The target was release factor glutamine methyltransferase from Piscirickettsiaceae.

Target sequence: MSTPSTIKEALSQASSTLIDSDSSVLDCEVLLAHTLKKSRSYFRAWPDKTLSADELRVFKQLVKQRQQGQPIAYLTGEREFWSRSFIVSPSVLIPRPDTEVLIDIAQQKFSAEQSFSVLDLGTGSGIIAITLALEFKHAVITAIDASSDALSIAKKNAQLLGASNIDFILSDWFEQLADKKFDLIVSNPPYICPTDPHLSDGDVRFEPSSALVSEQEGLEDIEQIISGAQHFLKPNGIILFEHGFQQGKQVENLLRSSGFKPTENFRDIQGHIRATLGRLHKQQG

Starting minibinder sequence: SNVTRAILEALINKFIAGNDAKGFVREAQKLGASQEELDEYLEIFEKELREYLHRERRRGLLRQ

Structure prediction before any mutation:
């Protein structure tokens, strides 16, 4: 019988085997936290507590899958966004920290007590719609996705997190929307060029390509959304996109060409232009 | 136990910025916290740490 492994020993041994990961220690802590149903703070407090044989076996199985390239979030079934835990599966894009810029911008443009209407295009796991619903209690939110599997996950997340002011609709962009008009249209659409070599690297390989890839050098979906958006915006309404860090100028040009003025770029925490806002100028009277 | 919720919350705040759950536990034990209280408050520590780090990340964004 081997000596039972401590938390510290299990983490150290496992992290040494993840040679292709830039975040091997964090990866192992997240997988062990999932296995033990304990927080990472627990590991810092109790590094010498031992694992059962069954706990170690499950942990090692997860580490092996990670060695084979499986994304951490798909192994745990969850990802943090805006300090909340969201269910994810291979049917949805794994939430990115960069996407939090969209929530920051909404907080700059609307007050927490304001009544306003929001459309979330391509809601995925629901992270944008649900986070806005929880931050803006008087907002009325419509969230759409073309994938019924994605909407099933988003609905589970809304229920679990207590977000009740969201209407989830199966739609290819605007196709199934009625004649509603919104104060804010927000989207993290697919924007990766189909020939981008990063599509064959890392976690991206396991995510749905329909959530990642857009034709016309990554801009086709953004163009489609812009062309339809004026019909669904209230006077002085705003549209807000996440996009690639090199796409800001093109997205601004598309918005201006379609009558959105002014436009505004926003940077993520790394200083890269990550989001662009366009305002629908009030049409006369 | 002999330890109030307010005291444990104050200890969490003391150790949050350094991400020092071990220090929190050590001080809470000196004050008489039970193992069950330590386990409960480690979950609270983790939640407060996530919120602290989220705020610091946003503060960094605004300083760019």
């Amino acid at each position: 019988m081997s000596t039972p492994s401590t938390i510290k020993e299990a983490l150290s041994q496992a992290s040494s085997t993840l040679i292709d990961s830039d975040s091997s220690v964090l990866d192992c802590e997240v997988l062990l936290a999932h296995t033990l149903k304990k927080s990472r703070s627990y590991f810092r407090a109790w590094p010498d507590k031992t694992l059962s044989a069954d706990e170690l076996r499950v942990f090692k199985q997860l580490v092996k899958q990670r060695q084979q390239g499986q994304p951490i979030a798909y192994l745990t079934g969850e990802r943090e966004f805006w300090s909340r835990s969201f269910i994810v599966s291979p049917s949805v894009l794994i939430p990115r920290p960069d996407t939090e810029v969209l929530i920051d911008i909404a907080q700059q443009k609307f007050s927490a007590e304001q009544s306003f209407s929001v459309l979330d295009l391509g809601t995925g796991s629901g992270i944008i719609a649900i986070t806005l619903a929880l931050e803006f209690k008087h907002a009325v939110i419509t969230a759409i996705d073309a994938s019924s599997d994605a909407l099933s996950i988003a609905k589970k997340n809304a229920q679990l997190l207590g977000a009740s002011n969201i209407d989830f609709i199966l739609s290819d962009w605007f196709e199934q929307l009625a004649d509603k008009k919104f104060d804010l249209i927000v989207s993290n659409p697919p924007y990766i060029c189909p020939t981008d070599p990063h599509l064959s690297d890392g976690d991206v390989r396991f995510e749905p390509s329909s959530a990642l890839v857009s034709e016309q050098e990554g801009l086709e979906d953004i163009e489609q959304i812009i062309s339809g958006a004026q019909h669904f915006l209230k006077p002085n309404g705003i549209i807000l996109f996440e996009h690639g860090f090199q796409q800001g100028k093109q997205v601004e040009n598309l918005l201006r060409s379609s009558g959105f003025k002014p436009t505004e770029n926003f940077r993520d925490i790394q200083g890269h232009i990550r989001a662009t806002l366009g305002r629908l100028h009030k049409q006369q009277g | 136990s002999n330890v109030t919720r307010a005291i444990l919350e104050a200890l969490i705040n003391k150790f949050i910025a350094g991400n020092d759950a071990k220090g929190f536990v050590r001080e809470a034990q000196k004050l008489g916290a039970s193992q069950e209280e330590l386990d409960e408050y480690l979950e609270i520590f983790e939640k407060e740490l996530r919120e602290y780090l989220h705020r610091e990340r946003r503060r960094g964004l605004l300083r760019q």

All structures and binding effects described here were computed, not measured.

## Mutant 1: R50H

With R50H, the predicted interface was worse than that of the starting design, which remained the incumbent. Arg50, on the binder's third helix, had formed a salt bridge with the target's Glu80. Histidine managed only a hydrogen bond to it, suggesting that this acidic partner was better served by a long, positively charged side chain.

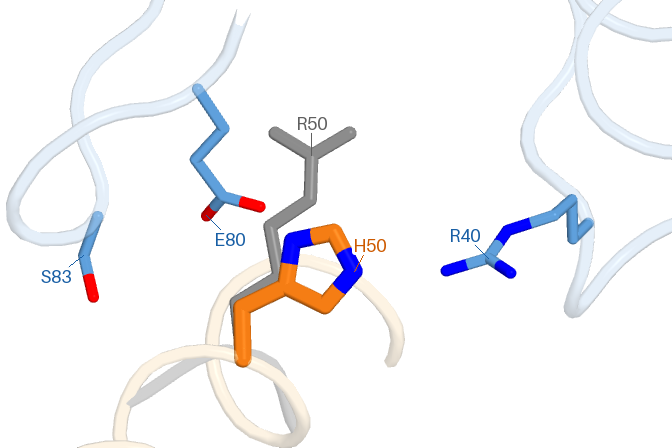
R50H, with the old side chain in gray, the new one in orange, and target residues Arg40, Glu80 and Ser83 in blue. Each close-up shows one of several predicted models, with close polar atoms joined by dashes; the text counts only contacts that most of the models share.

## Mutant 2: V25H

V25H greatly weakened predicted binding and was dropped. Val25, on the binder's second helix, had rested against the target's Ala45 and Trp46. The mutant could not be placed on the target with confidence, so there were no new contacts to inspect. A larger, more polar ring may have fitted this hydrophobic patch poorly.

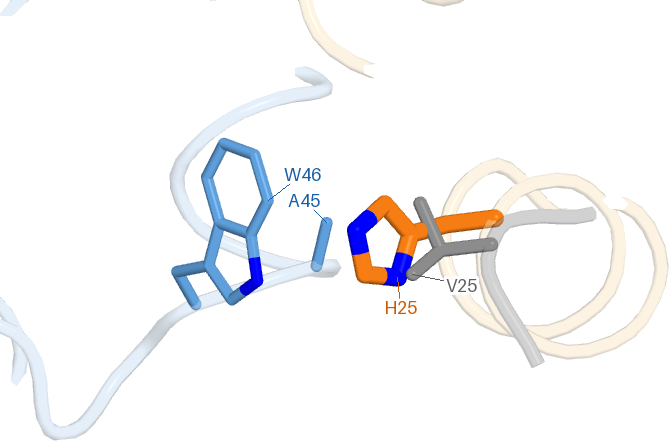
V25H beside target residues Ala45 and Trp46.

## Mutant 3: H54K and Q64T

Together, H54K and Q64T roughly matched the incumbent in the predictions and were not kept. The binder's His54 had leaned on the target's Trp82 and hydrogen-bonded to its Glu100, whereas lysine bonded to its Ser83. At the binder's tail, threonine gave up a faint contact with the target's Gly271.

Elsewhere in the binder, Arg57 lost its salt bridge to the target's Glu100, Asp39 gained one to the target's Lys38, and Glu51 gained a hydrogen bond to the target's Ser83. These changes may have cancelled out.

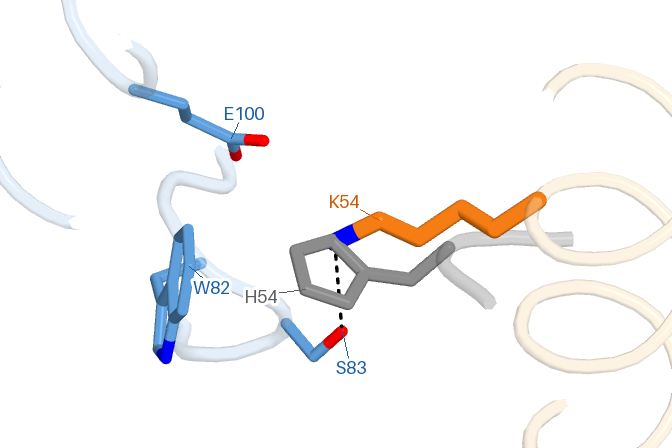
H54K with target residues Trp82, Ser83 and Glu100.

## Mutant 4: K22N and E51D

When K22N and E51D went into the binder, predicted affinity fell, and both were discarded. The binder's Lys22 had only grazed the target's Arg44 and Ala45, while asparagine hydrogen-bonded to the backbone of that alanine. Either acid at binder position 51 just brushed the target's Ser83, and the binder's Glu43 gained a hydrogen bond to the target's Ser39. The contacts did not explain the decline.

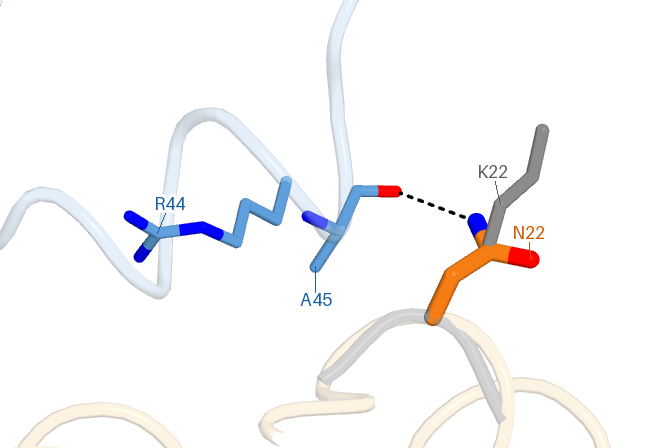
K22N near target residues Arg44 and Ala45.

## Mutant 5: A6E and A21P

The binder carrying A6E and A21P was predicted to bind more tightly and became the incumbent. Position 6, on its first helix, had no lasting target contact before or after. On its second helix, Ala21 had touched the target's Ser41, and proline reached both that residue and Arg44.

The binder's Asp39 also gained a hydrogen bond to the target's Trp46, and the binder's Glu43 engaged the target's Ser39 more fully. Meanwhile, binder residues Asn19 and Val25 let go of the target's Arg44 and Ala45, respectively. Proline's rigid ring may have improved the fit, but neither mutation was tested alone.

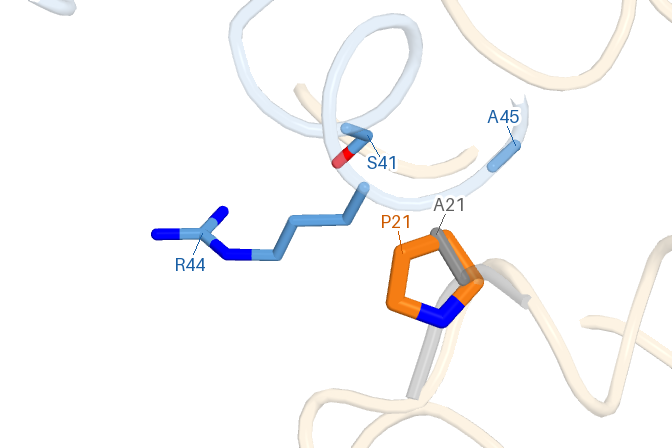
A21P alongside target residues Ser41, Arg44 and Ala45.

## Mutant 6: L61R

The predicted interface with L61R was better than the incumbent's, so this mutant took over. Leu61, late in the binder's third helix, had lain against the target's Ile269. Arginine preserved that contact and added salt bridges to the target's Glu100 and Asp104. It probably suited the site because its hydrocarbon stem could stand in for leucine while its charged tip reached the acids.

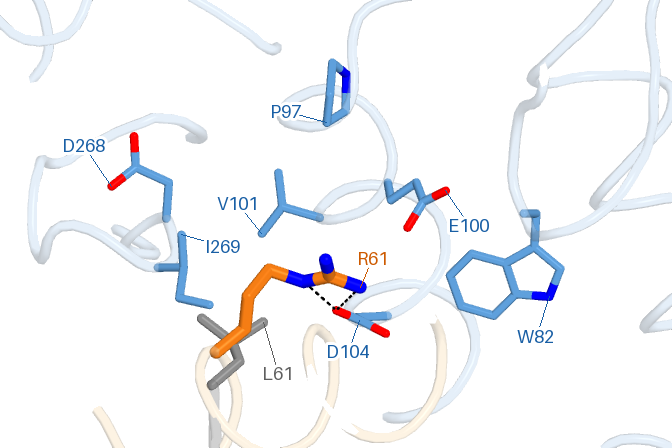
L61R among target residues including Glu100, Asp104 and Ile269.

## Mutant 7: L38F and R61Y

Combining L38F with R61Y sharply weakened modelled binding, and the incumbent stayed. The binder's Leu38 had nestled against the target's Trp46, while the binder's Arg61 had paired with the target's Glu100 and Asp104. No reliable bound arrangement emerged for the mutant. Phenylalanine may have crowded the tryptophan, and tyrosine lacked the charge for salt bridges, but their effects could not be separated.

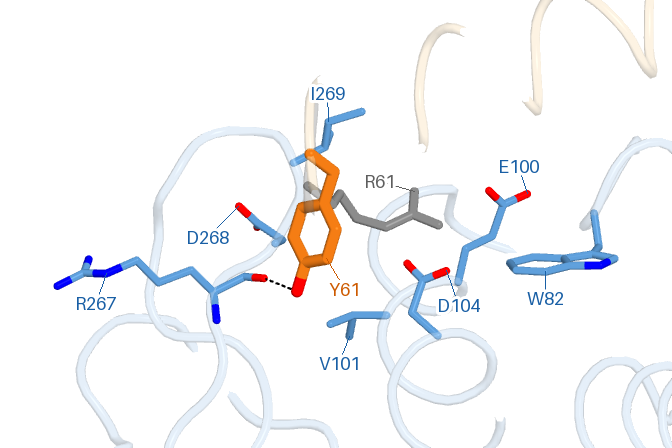
R61Y with nearby target residues including Trp82, Glu100, Asp104 and Ile269.

## Mutant 8: V25N

V25N fell far short of the incumbent in the predictions and was set aside. The binder's Val25 had contacted the target's Trp46, and asparagine touched both that residue and Ala45. However, binder residues Asp39 and Leu42 lost, respectively, a hydrogen bond to the target's Trp46 and contact with its Ser41. Since asparagine is close to valine in size, polarity seemed a likelier problem than bulk, consistent with the earlier histidine result.

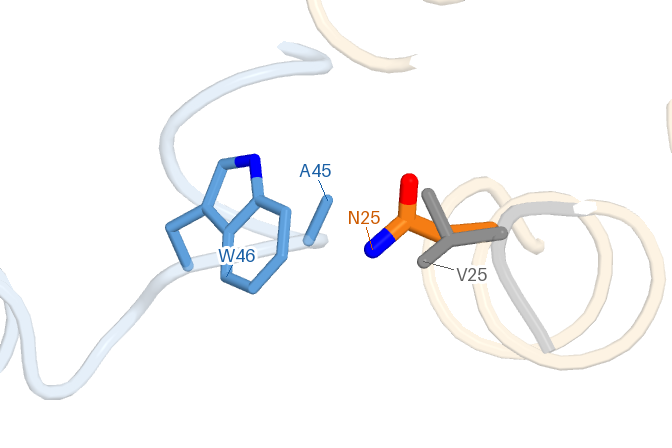
V25N next to target residues Ala45 and Trp46.

## Mutant 9: R58K

With R58K in the binder, predicted affinity held about steady, and the incumbent kept its arginine. Lysine retained the salt bridge to the target's Asp104 and the hydrogen bond to its Gln107, but lost the packing against its Trp82 and Asp104. Charge and reach apparently mattered more here than that packing.

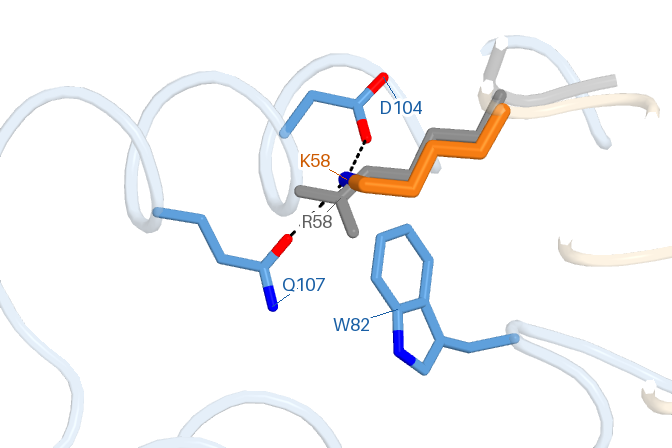
R58K with target residues Trp82, Asp104 and Gln107.

## Mutant 10: V25L and R57Y

The mutant with V25L and R57Y was predicted to bind much more loosely and was not retained. Leucine still met the target's Trp46, while tyrosine traded a salt bridge with the target's Glu100 for contact with its Ile269.

Binder residues Leu38 and Asp39 lost their hold on the target's Trp46, as did Leu42 on the target's Ala45, though the binder's Asn19 and His54 gained contacts. The larger leucine might have displaced its neighbors, but the tyrosine could also have been responsible.

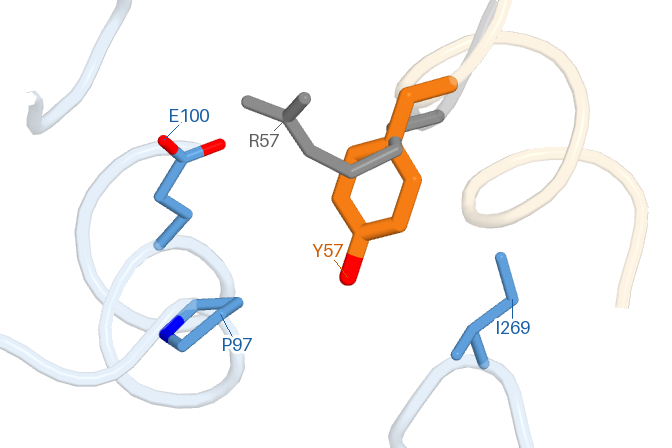
R57Y near target residues Pro97, Glu100 and Ile269.

## Mutant 11: K30A and E46D

K30A and E46D gave a better predicted interface than the incumbent's, and both were carried forward. Binder position 30 made no consistent target contact in either form. On the binder's third helix, Asp46 kept glutamate's contact with the target's Ser39 and its hydrogen bonds to the side chain and backbone of the target's Ser41, and now packed against Ser41 too.

The binder's Leu42 lost contact with that serine, while its His54 regained a hydrogen bond to the target's Glu100. The shorter acid may have fitted more snugly, although K30A could have contributed indirectly.

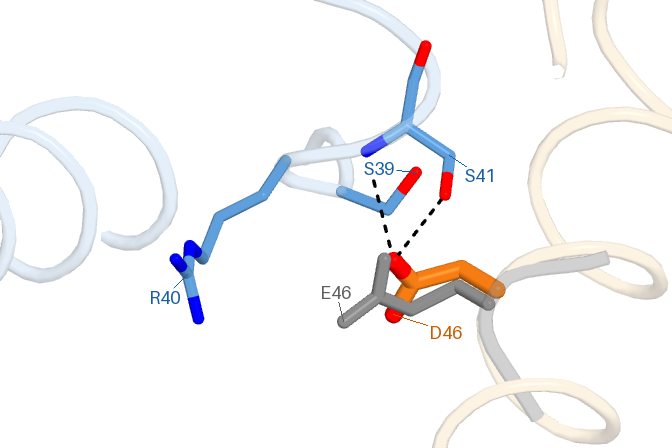
E46D beside target residues Ser39, Arg40 and Ser41.

## Mutant 12: Q35E

The effect of Q35E was to weaken predicted binding, so it was left out. Gln35, on the binder's third helix, had only skimmed the target's Trp46 and Lys49. Glutamate formed a salt bridge with that lysine, an apparent gain that left the outcome unexplained.

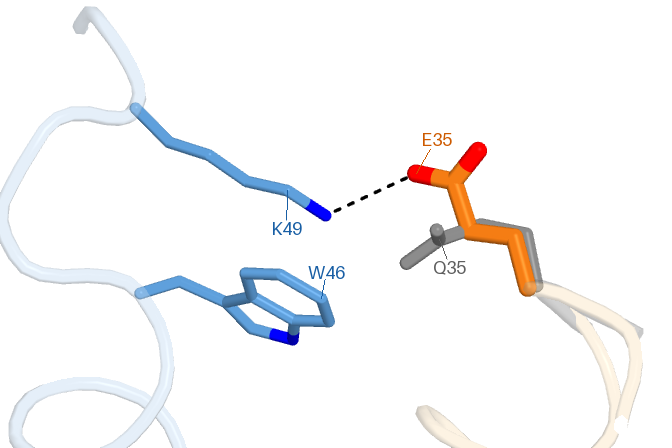
Q35E with target residues Trp46 and Lys49.

## Mutant 13: E43N

E43N underperformed the incumbent in the predictions and was dropped. The binder's Glu43 had lain along the target's Lys38 and Ser39, hydrogen-bonding to the serine's backbone and side chain. Asparagine scarcely reached the serine, and the binder's Asp39 lost its contacts with the target's Tyr42 and Trp46. Glutamate's length, charge or both probably helped anchor this stretch of helix.

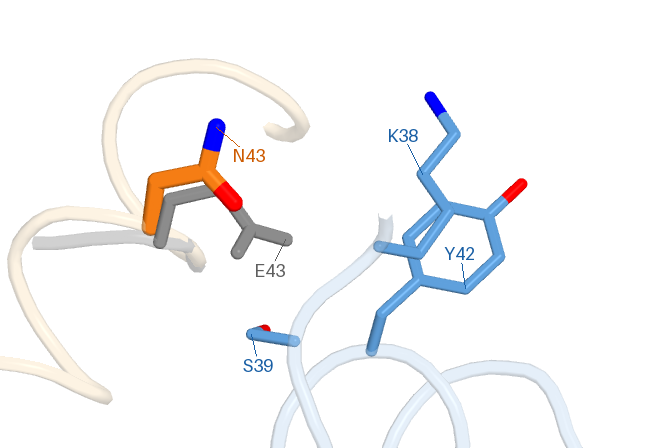
E43N near target residues Lys38, Ser39 and Tyr42.

## Mutant 14: D46N and R57N

Once D46N and R57N were introduced, predicted affinity fell steeply, and neither was kept. The binder's Asp46 had hydrogen-bonded to the target's Ser41, whereas its Arg57 by then only brushed the target's Ile269. The mutant had no trustworthy placement on the target. Losing the charged hydrogen-bond acceptor at position 46 was a plausible cause, but no mutant isolated it.

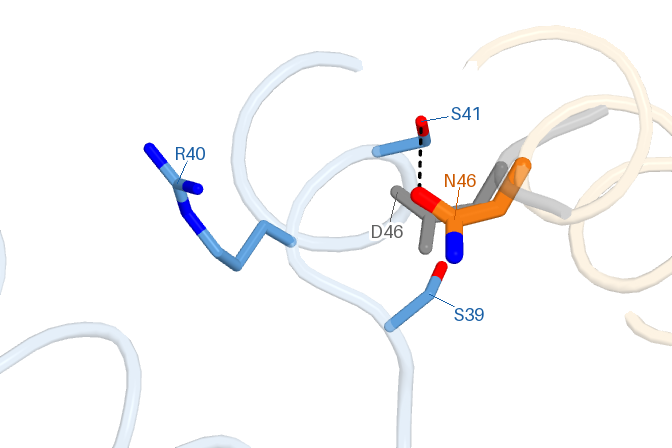
D46N alongside target residues Ser39, Arg40 and Ser41.

## The final design

The best design was mutant 11, which carried A6E, A21P, K30A, E46D and L61R. It was predicted to bind far better than the starting design, with a confidently modelled interface.

Final sequence: SNVTREILEALINKFIAGNDPKGFVREAQALGASQEELDEYLEIFDKELREYLHRERRRGRLRQ

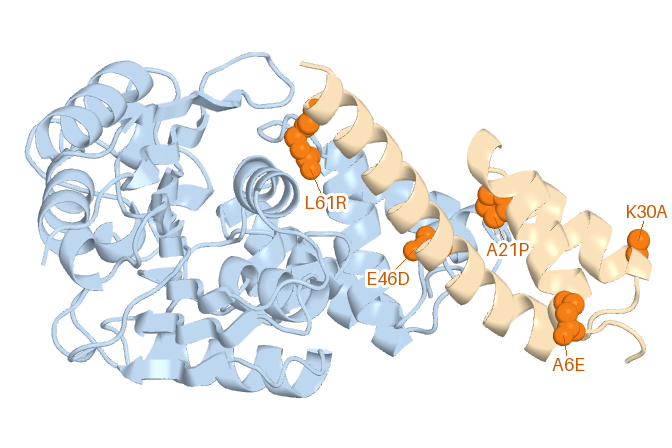
The final complex, with the target in pale blue, the binder in pale orange, and side chains that differ from the start as orange spheres.

## What this target wanted

Around the target's Tyr42, Ala45 and Trp46, the predictions favored aliphatic side chains, supplied by the binder's Val25, Leu38 and Leu42, plus a hydrogen bond from its Asp39. The target's Ser39 and Ser41 suited acidic hydrogen-bond acceptors, the binder's Glu43 and Asp46, with its compact Pro21 packing nearby.

At the target's acidic residues, the predictions favored long, positive side chains. The binder's Arg50 met the target's Glu80, arginine or lysine at binder position 58 met the target's Asp104, and the binder's Arg61 bridged the target's Glu100 and Asp104 while covering its Ile269.

The predictions argued against polar residues at binder position 25 and against shorter, neutral replacements at 43 and 50. Aromatics at 38, 57 and 61 and asparagine at 46 also looked risky, though each was tried only alongside another mutation. A new polar contact was not enough by itself: Q35E added a salt bridge and still lowered predicted affinity.